# Editing a two-helix minibinder against a nucleotidyltransferase domain

The starting design is a 76-residue minibinder that lays both its helices against the target, a nucleotidyltransferase domain protein.

Target sequence: MKMHSQEQIQTITKEIVDEVIQLLQENVYKIVLYGSYARGDFTKESDIDVLILLNCDKEQVMKYRKQISRLSSRIGLKNDVEVSLLLRDRETFEKQGDTLPFYKNVKKEGVALYE

Starting design: MSRRRRRRRRRFRRRRRRRRLRKIFRLLREFVRFFRKRFRKFRRTGDDSILSIIITAFITFFDDILAELADVLDDR

Here is the predicted structure of the unmutated complex.
């Protein structure tokens, strides 16, 4: 796995945002970079972690998971980096945001890529 | 498609599968810590709202794990 520069990471995250918006369009509420890349302490073994918040309900989120998984694999292969795209309905994120450690951390340190 | 491009794609897919399995185990470990912490608090305080939080969190966590597992099984 190759260590990418900040400029390369910005290009990859822009590609992620553009592809996600193209696929899901008006369903996208927010896209957030989290984890080591948002904190700035990433290594060559780190995933680019992205949370995609959707306006649709939990059942409709499930319909998009396979398409999003394929998108993350394609972008990851193209750029030789592991890309982790997590889909979540907005309601669950807002209800769980102050409870589950994961969602608290996203709210604390996440960097908005699209809103 | 060239043989080199096909081999590169296979290596990437194997690495991705391994990393997703590690992620699943990490998520499981994190959830167990969350559960123990909240359950201890419930036992200490008797606050039934903590049980509601645990149940809702478990449902959300379980859905996430099933989605990750389905993706791993499909990525052959």
């Amino acid at each position: 796995m190759k260590m990418h520069s900040q400029e390369q990471i910005q290009t990859i995250t822009k590609e992620i945002v553009d592809e996600v918006i193209q696929l899901l369009q008006e369903n996208v509420y927010k896209i957030v970079l989290y984890g080591s890349y948002a904190r700035g302490d990433f290594t060559k073994e780190s995933d680019i972690d992205v949370l995609i918040l959707l306006n649709c309900d939990k059942e409709q989120v499930m319909k998009y998971r396979k398409q999003i998984s394929r998108l993350s694999s394609r972008i990851g292969l193209k750029n030789d980096v592991e890309v982790s795209l997590l889909l979540r309905d907005r309601e669950t994120f807002e209800k769980q945001g102050d409870t589950l450690p994961f969602y608290k951390n996203v709210k604390k340190e996440g960097v908005a890529l699209y809103e | 498609m060239s043989r080199r491009r096909r081999r590169r794609r296979r290596r990437f897919r194997r690495r991705r599968r391994r990393r997703r399995l590690r992620k699943i185990f990490r998520l499981l470990r994190e959830f167990v810590r969350f559960f123990r912490k909240r359950f201890r608090k419930f036992r200490r305080t008797g606050d039934d709202s903590i049980l509601s939080i645990i149940i809702t969190a478990f449902i959300t966590f379980f859905d996430d794990i099933l989605a990750e597992l389905a993706d791993v099984l499909d990525d052959r």

On the binder's first helix, R8, R9 and F12 gather around target L77, R16 hydrogen-bonds to the target's backbone, and R19 pairs with the acidic target residues E45, D47 and E82. Farther along, F34 rests on the target's T99–P101 loop. The second helix adds salt bridges, from D64 to target R88 and from D74 to target K66.

Nothing here has been measured: all structures and outcomes are computed. Each variant is built on and compared with the best design so far, the incumbent. Residues belong to the binder unless marked as the target's.

## 1. Positions 8 and 34

R8->Y/F34->W ranks higher and becomes the incumbent. Y8 keeps arginine's contacts with target L77 and adds a hydrogen bond to target D80. W34 gives up target L100 but hydrogen-bonds to the backbone of target T99, which phenylalanine's ring cannot do. Either edit could be responsible.

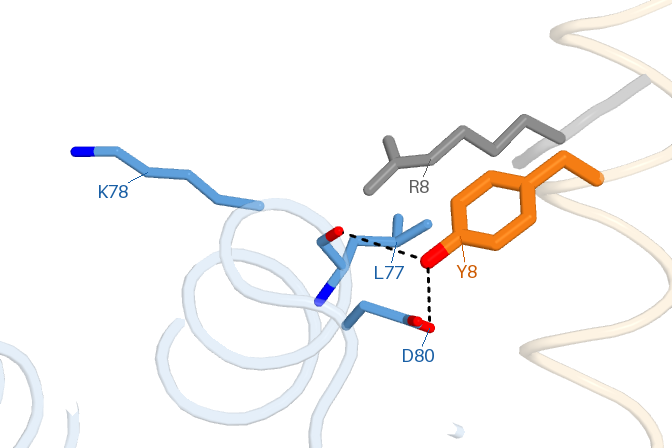
R8->Y beside target L77, K78 and D80, with the old side chain gray, the new one orange and target residues blue. The close-ups each come from a single predicted structure, whose polar contacts are dashed; the text goes by what most predictions agree on, which may be fewer bonds.

## 2. Positions 16 and 71

R16->K/D71->N ranks lower. Arginine's branched tip bonds to target S72 and the backbone of target S69 and V83, while lysine keeps only the S72 bond. N71 trades a salt bridge with target R65 for a hydrogen bond to target S69.

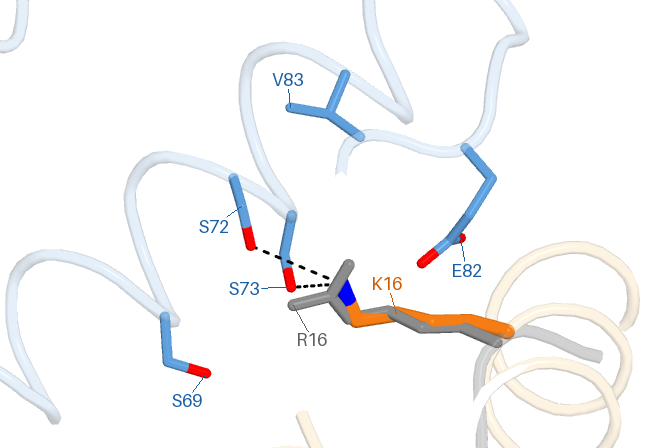
R16->K with target S69, S72 and V83.

## 3. Positions 23 and 56

With K23->Y/T56->Y, the design ranks lower. Neutral Y23 loses lysine's salt bridges to target D47 and D49 and its hydrogen bond to target S84, a plausible cost. Y56, like threonine, merely grazes target Q96.

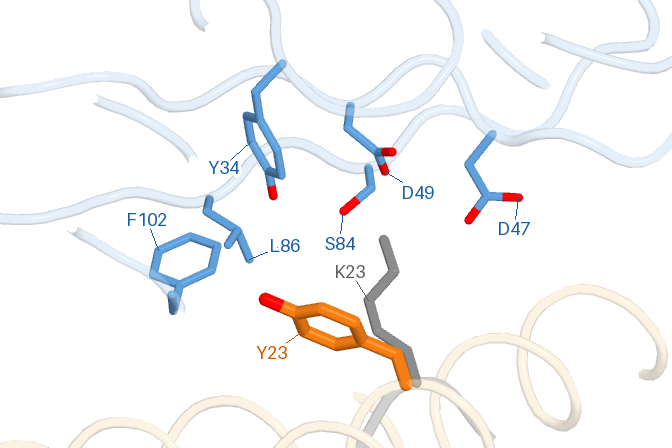
K23->Y among target D47, D49, S84 and F102.

## 4. Positions 28 and 71

L28->I/D71->N ranks higher, and both edits carry forward. Neither residue at 28 contacts the target consistently. N71 replaces the salt bridge to target R65 with a hydrogen bond, and T60 settles against target T92 and Y103. Variant 2 also has N71 and that packing, so neither guarantees a gain.

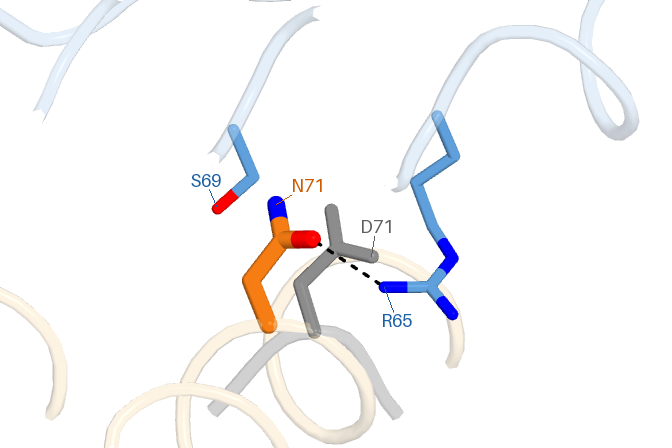
D71->N near target R65 and S69.

## 5. Positions 12, 16 and 34

F12->S/R16->Y/W34->Q ranks far lower. The binder cannot be placed reliably, so its new contacts are unknown. The edits remove the ring against target L77, the backbone-binding arginine and the ring against target P101 all at once.

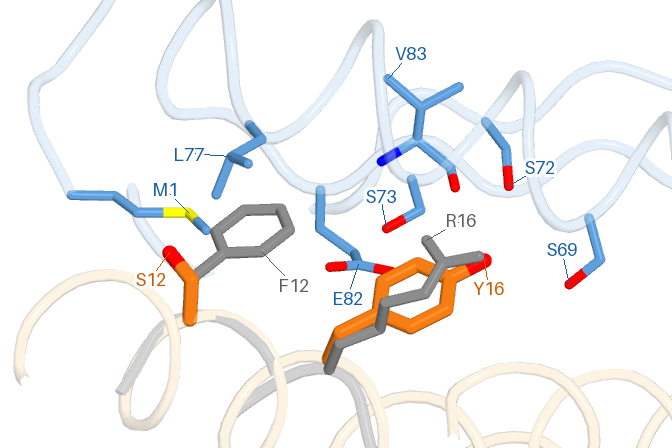
R16->Y and F12->S overlaid on the earlier design's pose, near target S72, L77 and E82.

## 6. Positions 12 and 16

The F12->W/R16->T variant ranks far lower. W12 still lies against target G76 and L77, even bonding to the G76 backbone. T16 reaches target E82 but loses the bonds to target S69, S72 and V83, suggesting that threonine is too short for this site.

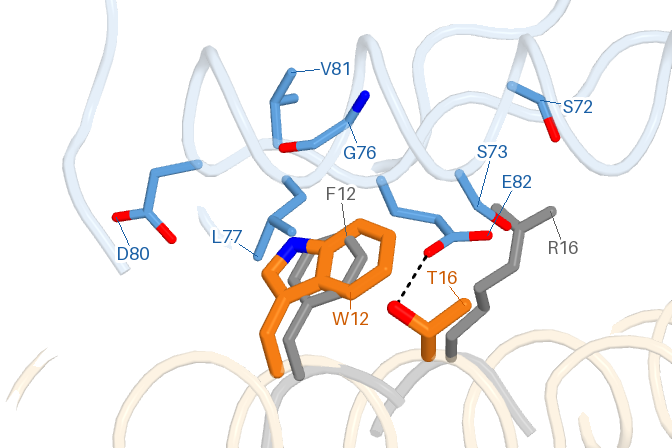
F12->W and R16->T with target G76, L77 and E82.

## 7. Positions 20 and 70

R20->M/A70->L ranks about level, so the incumbent stays. Methionine drops the hydrogen bond to target S69, while leucine leans on target R65 as alanine does.

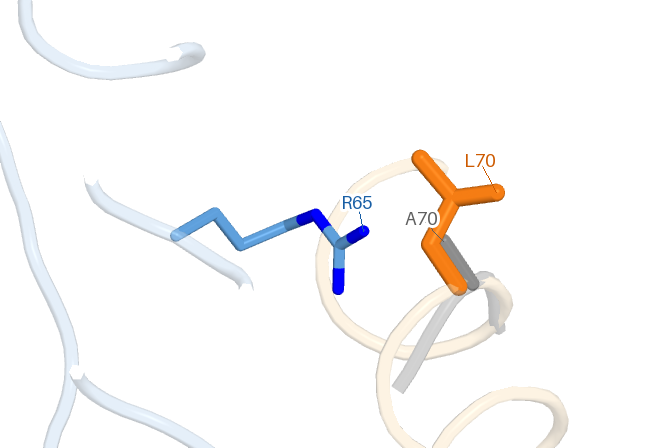
A70->L next to target R65.

## 8. Positions 12, 60 and 63

F12->V/T60->D/D63->V ranks far lower, with no trustworthy placement. In the incumbent, F12 covers target M1, G76 and L77, T60 nestles among target T92, Q96, L100 and Y103, and D63 pairs with target K58. Shrinking the first, charging the second and neutralizing the third could each hurt.

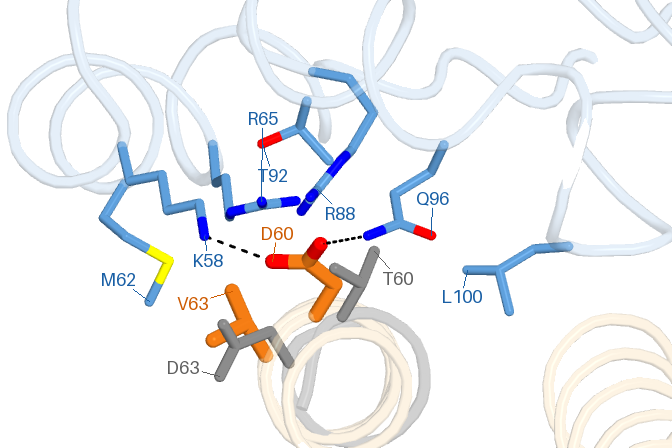
T60->D and D63->V with target K58, T92, Q96 and L100.

## 9. Positions 20 and 56

R20->M/T56->D leaves the ranking essentially unchanged and is not kept. D56 turns a faint contact with target Q96 into a backbone hydrogen bond. M20 again loses the bond to target S69, which now looks dispensable.

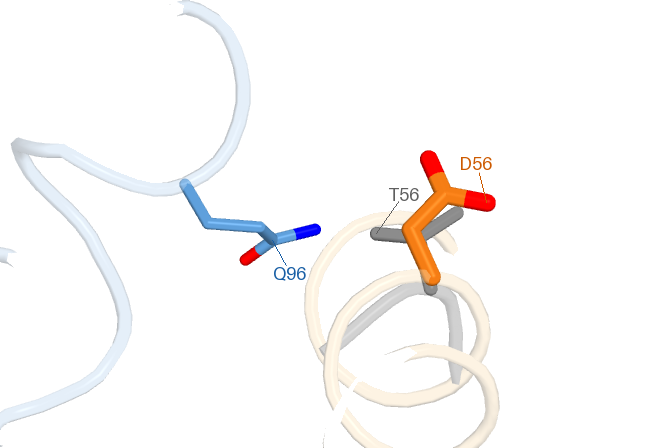
T56->D beside target Q96.

## 10. Positions 56, 64 and 71

T56->P/D64->S/N71->I ranks lower. S64 reduces the salt bridge with target R88 to a hydrogen bond and lets go of target Y103. I71 cannot hydrogen-bond to target R65. P56 still only skims target Q96, but proline may also strain the helix.

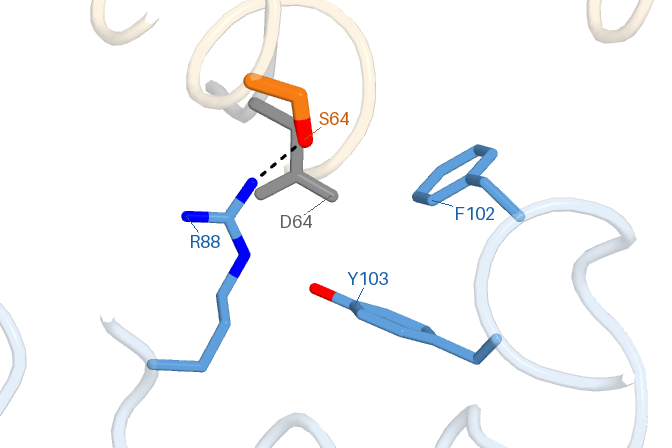
D64->S with target R88, F102 and Y103.

## 11. Positions 16, 34 and 64

After R16->T/W34->G/D64->E, the design ranks far lower, and its position on the target is uncertain. Threonine lacks arginine's reach, and glycine removes the ring lying on target T99 and P101. Glutamate retains the charge that suits target R88, though on a longer arm.

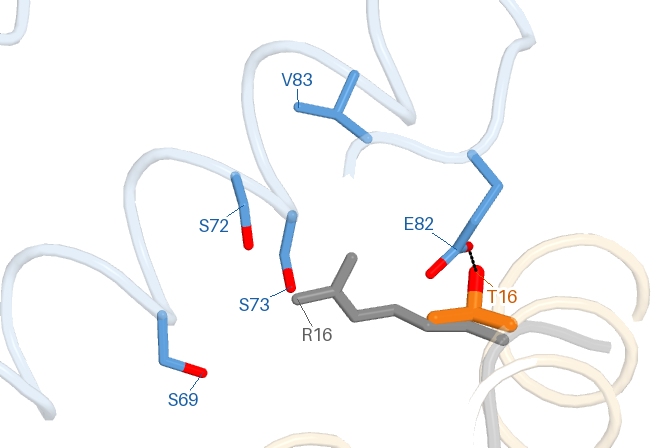
R16->T with target S69, S72, E82 and V83.

## 12. Positions 53 and 61

I53->T/F61->L ranks far lower. Their own contacts don't explain this: I53 and T53 both brush target T99, and L61 loses only a light touch on target L100. Elsewhere, K23, L27 and F31 lose contacts with target D47, F102 and L100, respectively. Perhaps the larger hydrophobic residues hold the binder's helices in position.

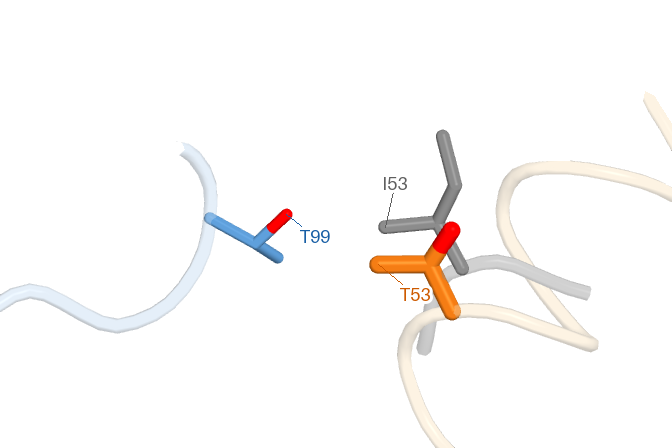
I53->T near target T99.

## 13. Positions 9, 13 and 76

R9->E/R13->F/R76->P ranks higher and takes over as incumbent. Where R13 has no lasting contact, F13 lies against target S73 and L77. E9 stays on target L77, and the terminal position 76 remains unengaged. Extra nonpolar cover for the leucine is a plausible reason, though no variant isolates it.

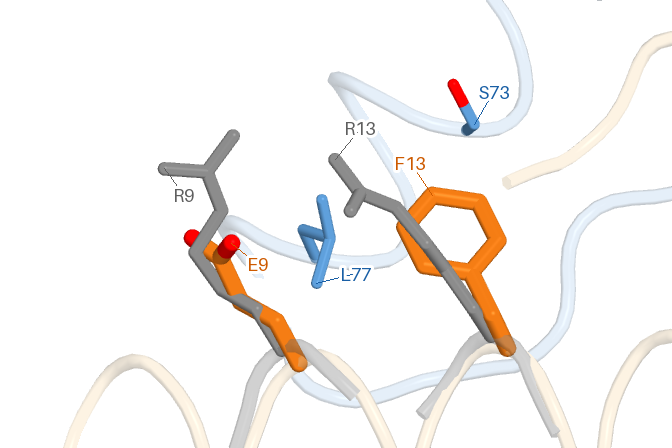
R9->E and R13->F with target S73 and L77.

## 14. Positions 60 and 67

T60->S/A67->W ranks lower. Alanine hardly reaches target R65, whereas W67 spreads across target M62, R65, L86 and L87. But S60, lacking threonine's methyl group, loses target T92, L100 and Y103, keeping only Q96. That loss may outweigh the gain, or the bulky tryptophan may shift the binder.

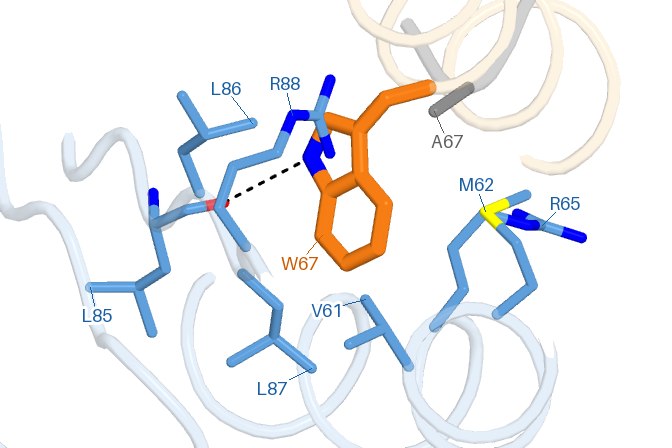
A67->W among target M62, R65, L85, L86 and L87.

## 15. Positions 30 and 71

The E30->D/N71->H variant ranks lower. Either acid at 30 only brushes target P101. H71 rests on target S69, abandoning asparagine's bond to target R65, and A70 and D74 lose that arginine too. D63 picks it up, but gives up target K58.

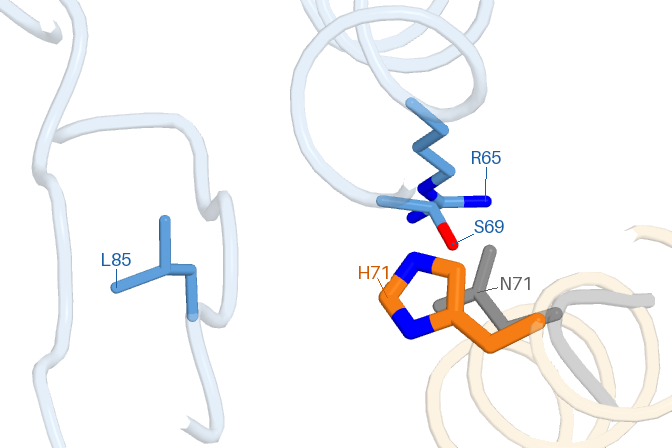
N71->H with target R65, S69 and L85.

## 16. Positions 16 and 71

R16->K/N71->D ranks lower than the incumbent. K16 replaces arginine's network with a bond to target S73, and D71 leaves target R65 for S69. Lysine has now fared worse alongside both N71 and D71, which points to a preference for arginine at 16.

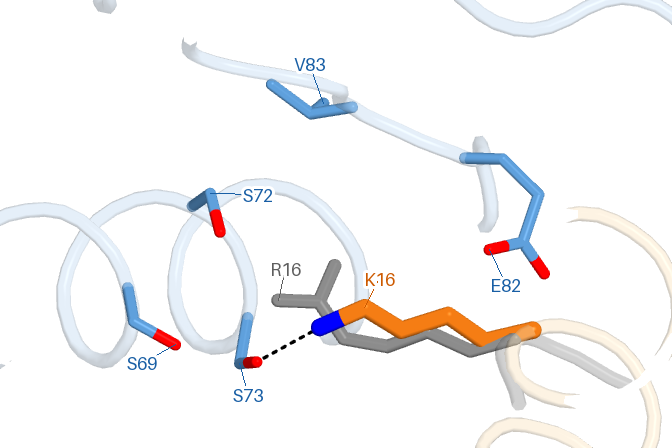
R16->K with target S69, S72, S73 and V83.

## What this target wants

Variant 13 is the best overall, ranking far higher than the start with a confidently predicted interface. It carries R8->Y/R9->E/R13->F/L28->I/F34->W/D71->N/R76->P.

Final design: MSRRRRRYERRFFRRRRRRRLRKIFRLIREFVRWFRKRFRKFRRTGDDSILSIIITAFITFFDDILAELANVLDDP

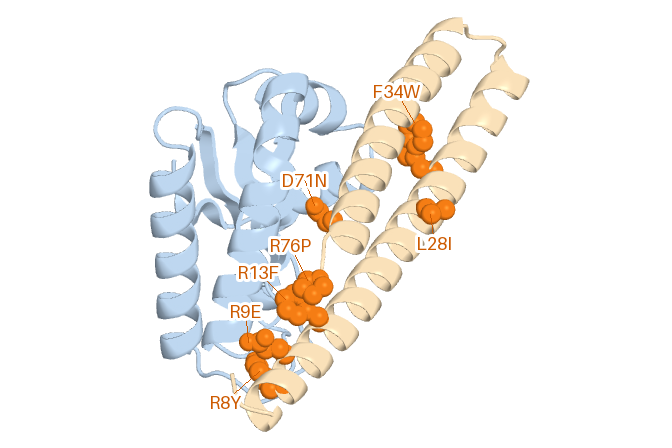
The final complex, with the target pale blue, the binder pale orange and side chains that differ from the start as orange spheres.

On the first helix, the predictions favor aromatic residues flanking a positively charged middle. Y8, F12 and F13 surround target L77, and W34 offers the target's T99 loop both a ring and a hydrogen bond. Between them, R16 reaches the target's backbone, while R19 and K23 meet the acidic patch around target D47.

On the second helix, they favor threonine at 60 for its close fit, acids at 63 and 64 facing target K58 and R88, and asparagine at 71 bonding to target R65. Position 20, back on the first helix, appears more forgiving.

Because the edits come in groups, these preferences are inferences. The predictions argue against shortening R16, removing the charges at 23, 63 or 64, stripping the rings from 12 or 34, and shrinking I53 and F61 together, however little of the target that pair touches.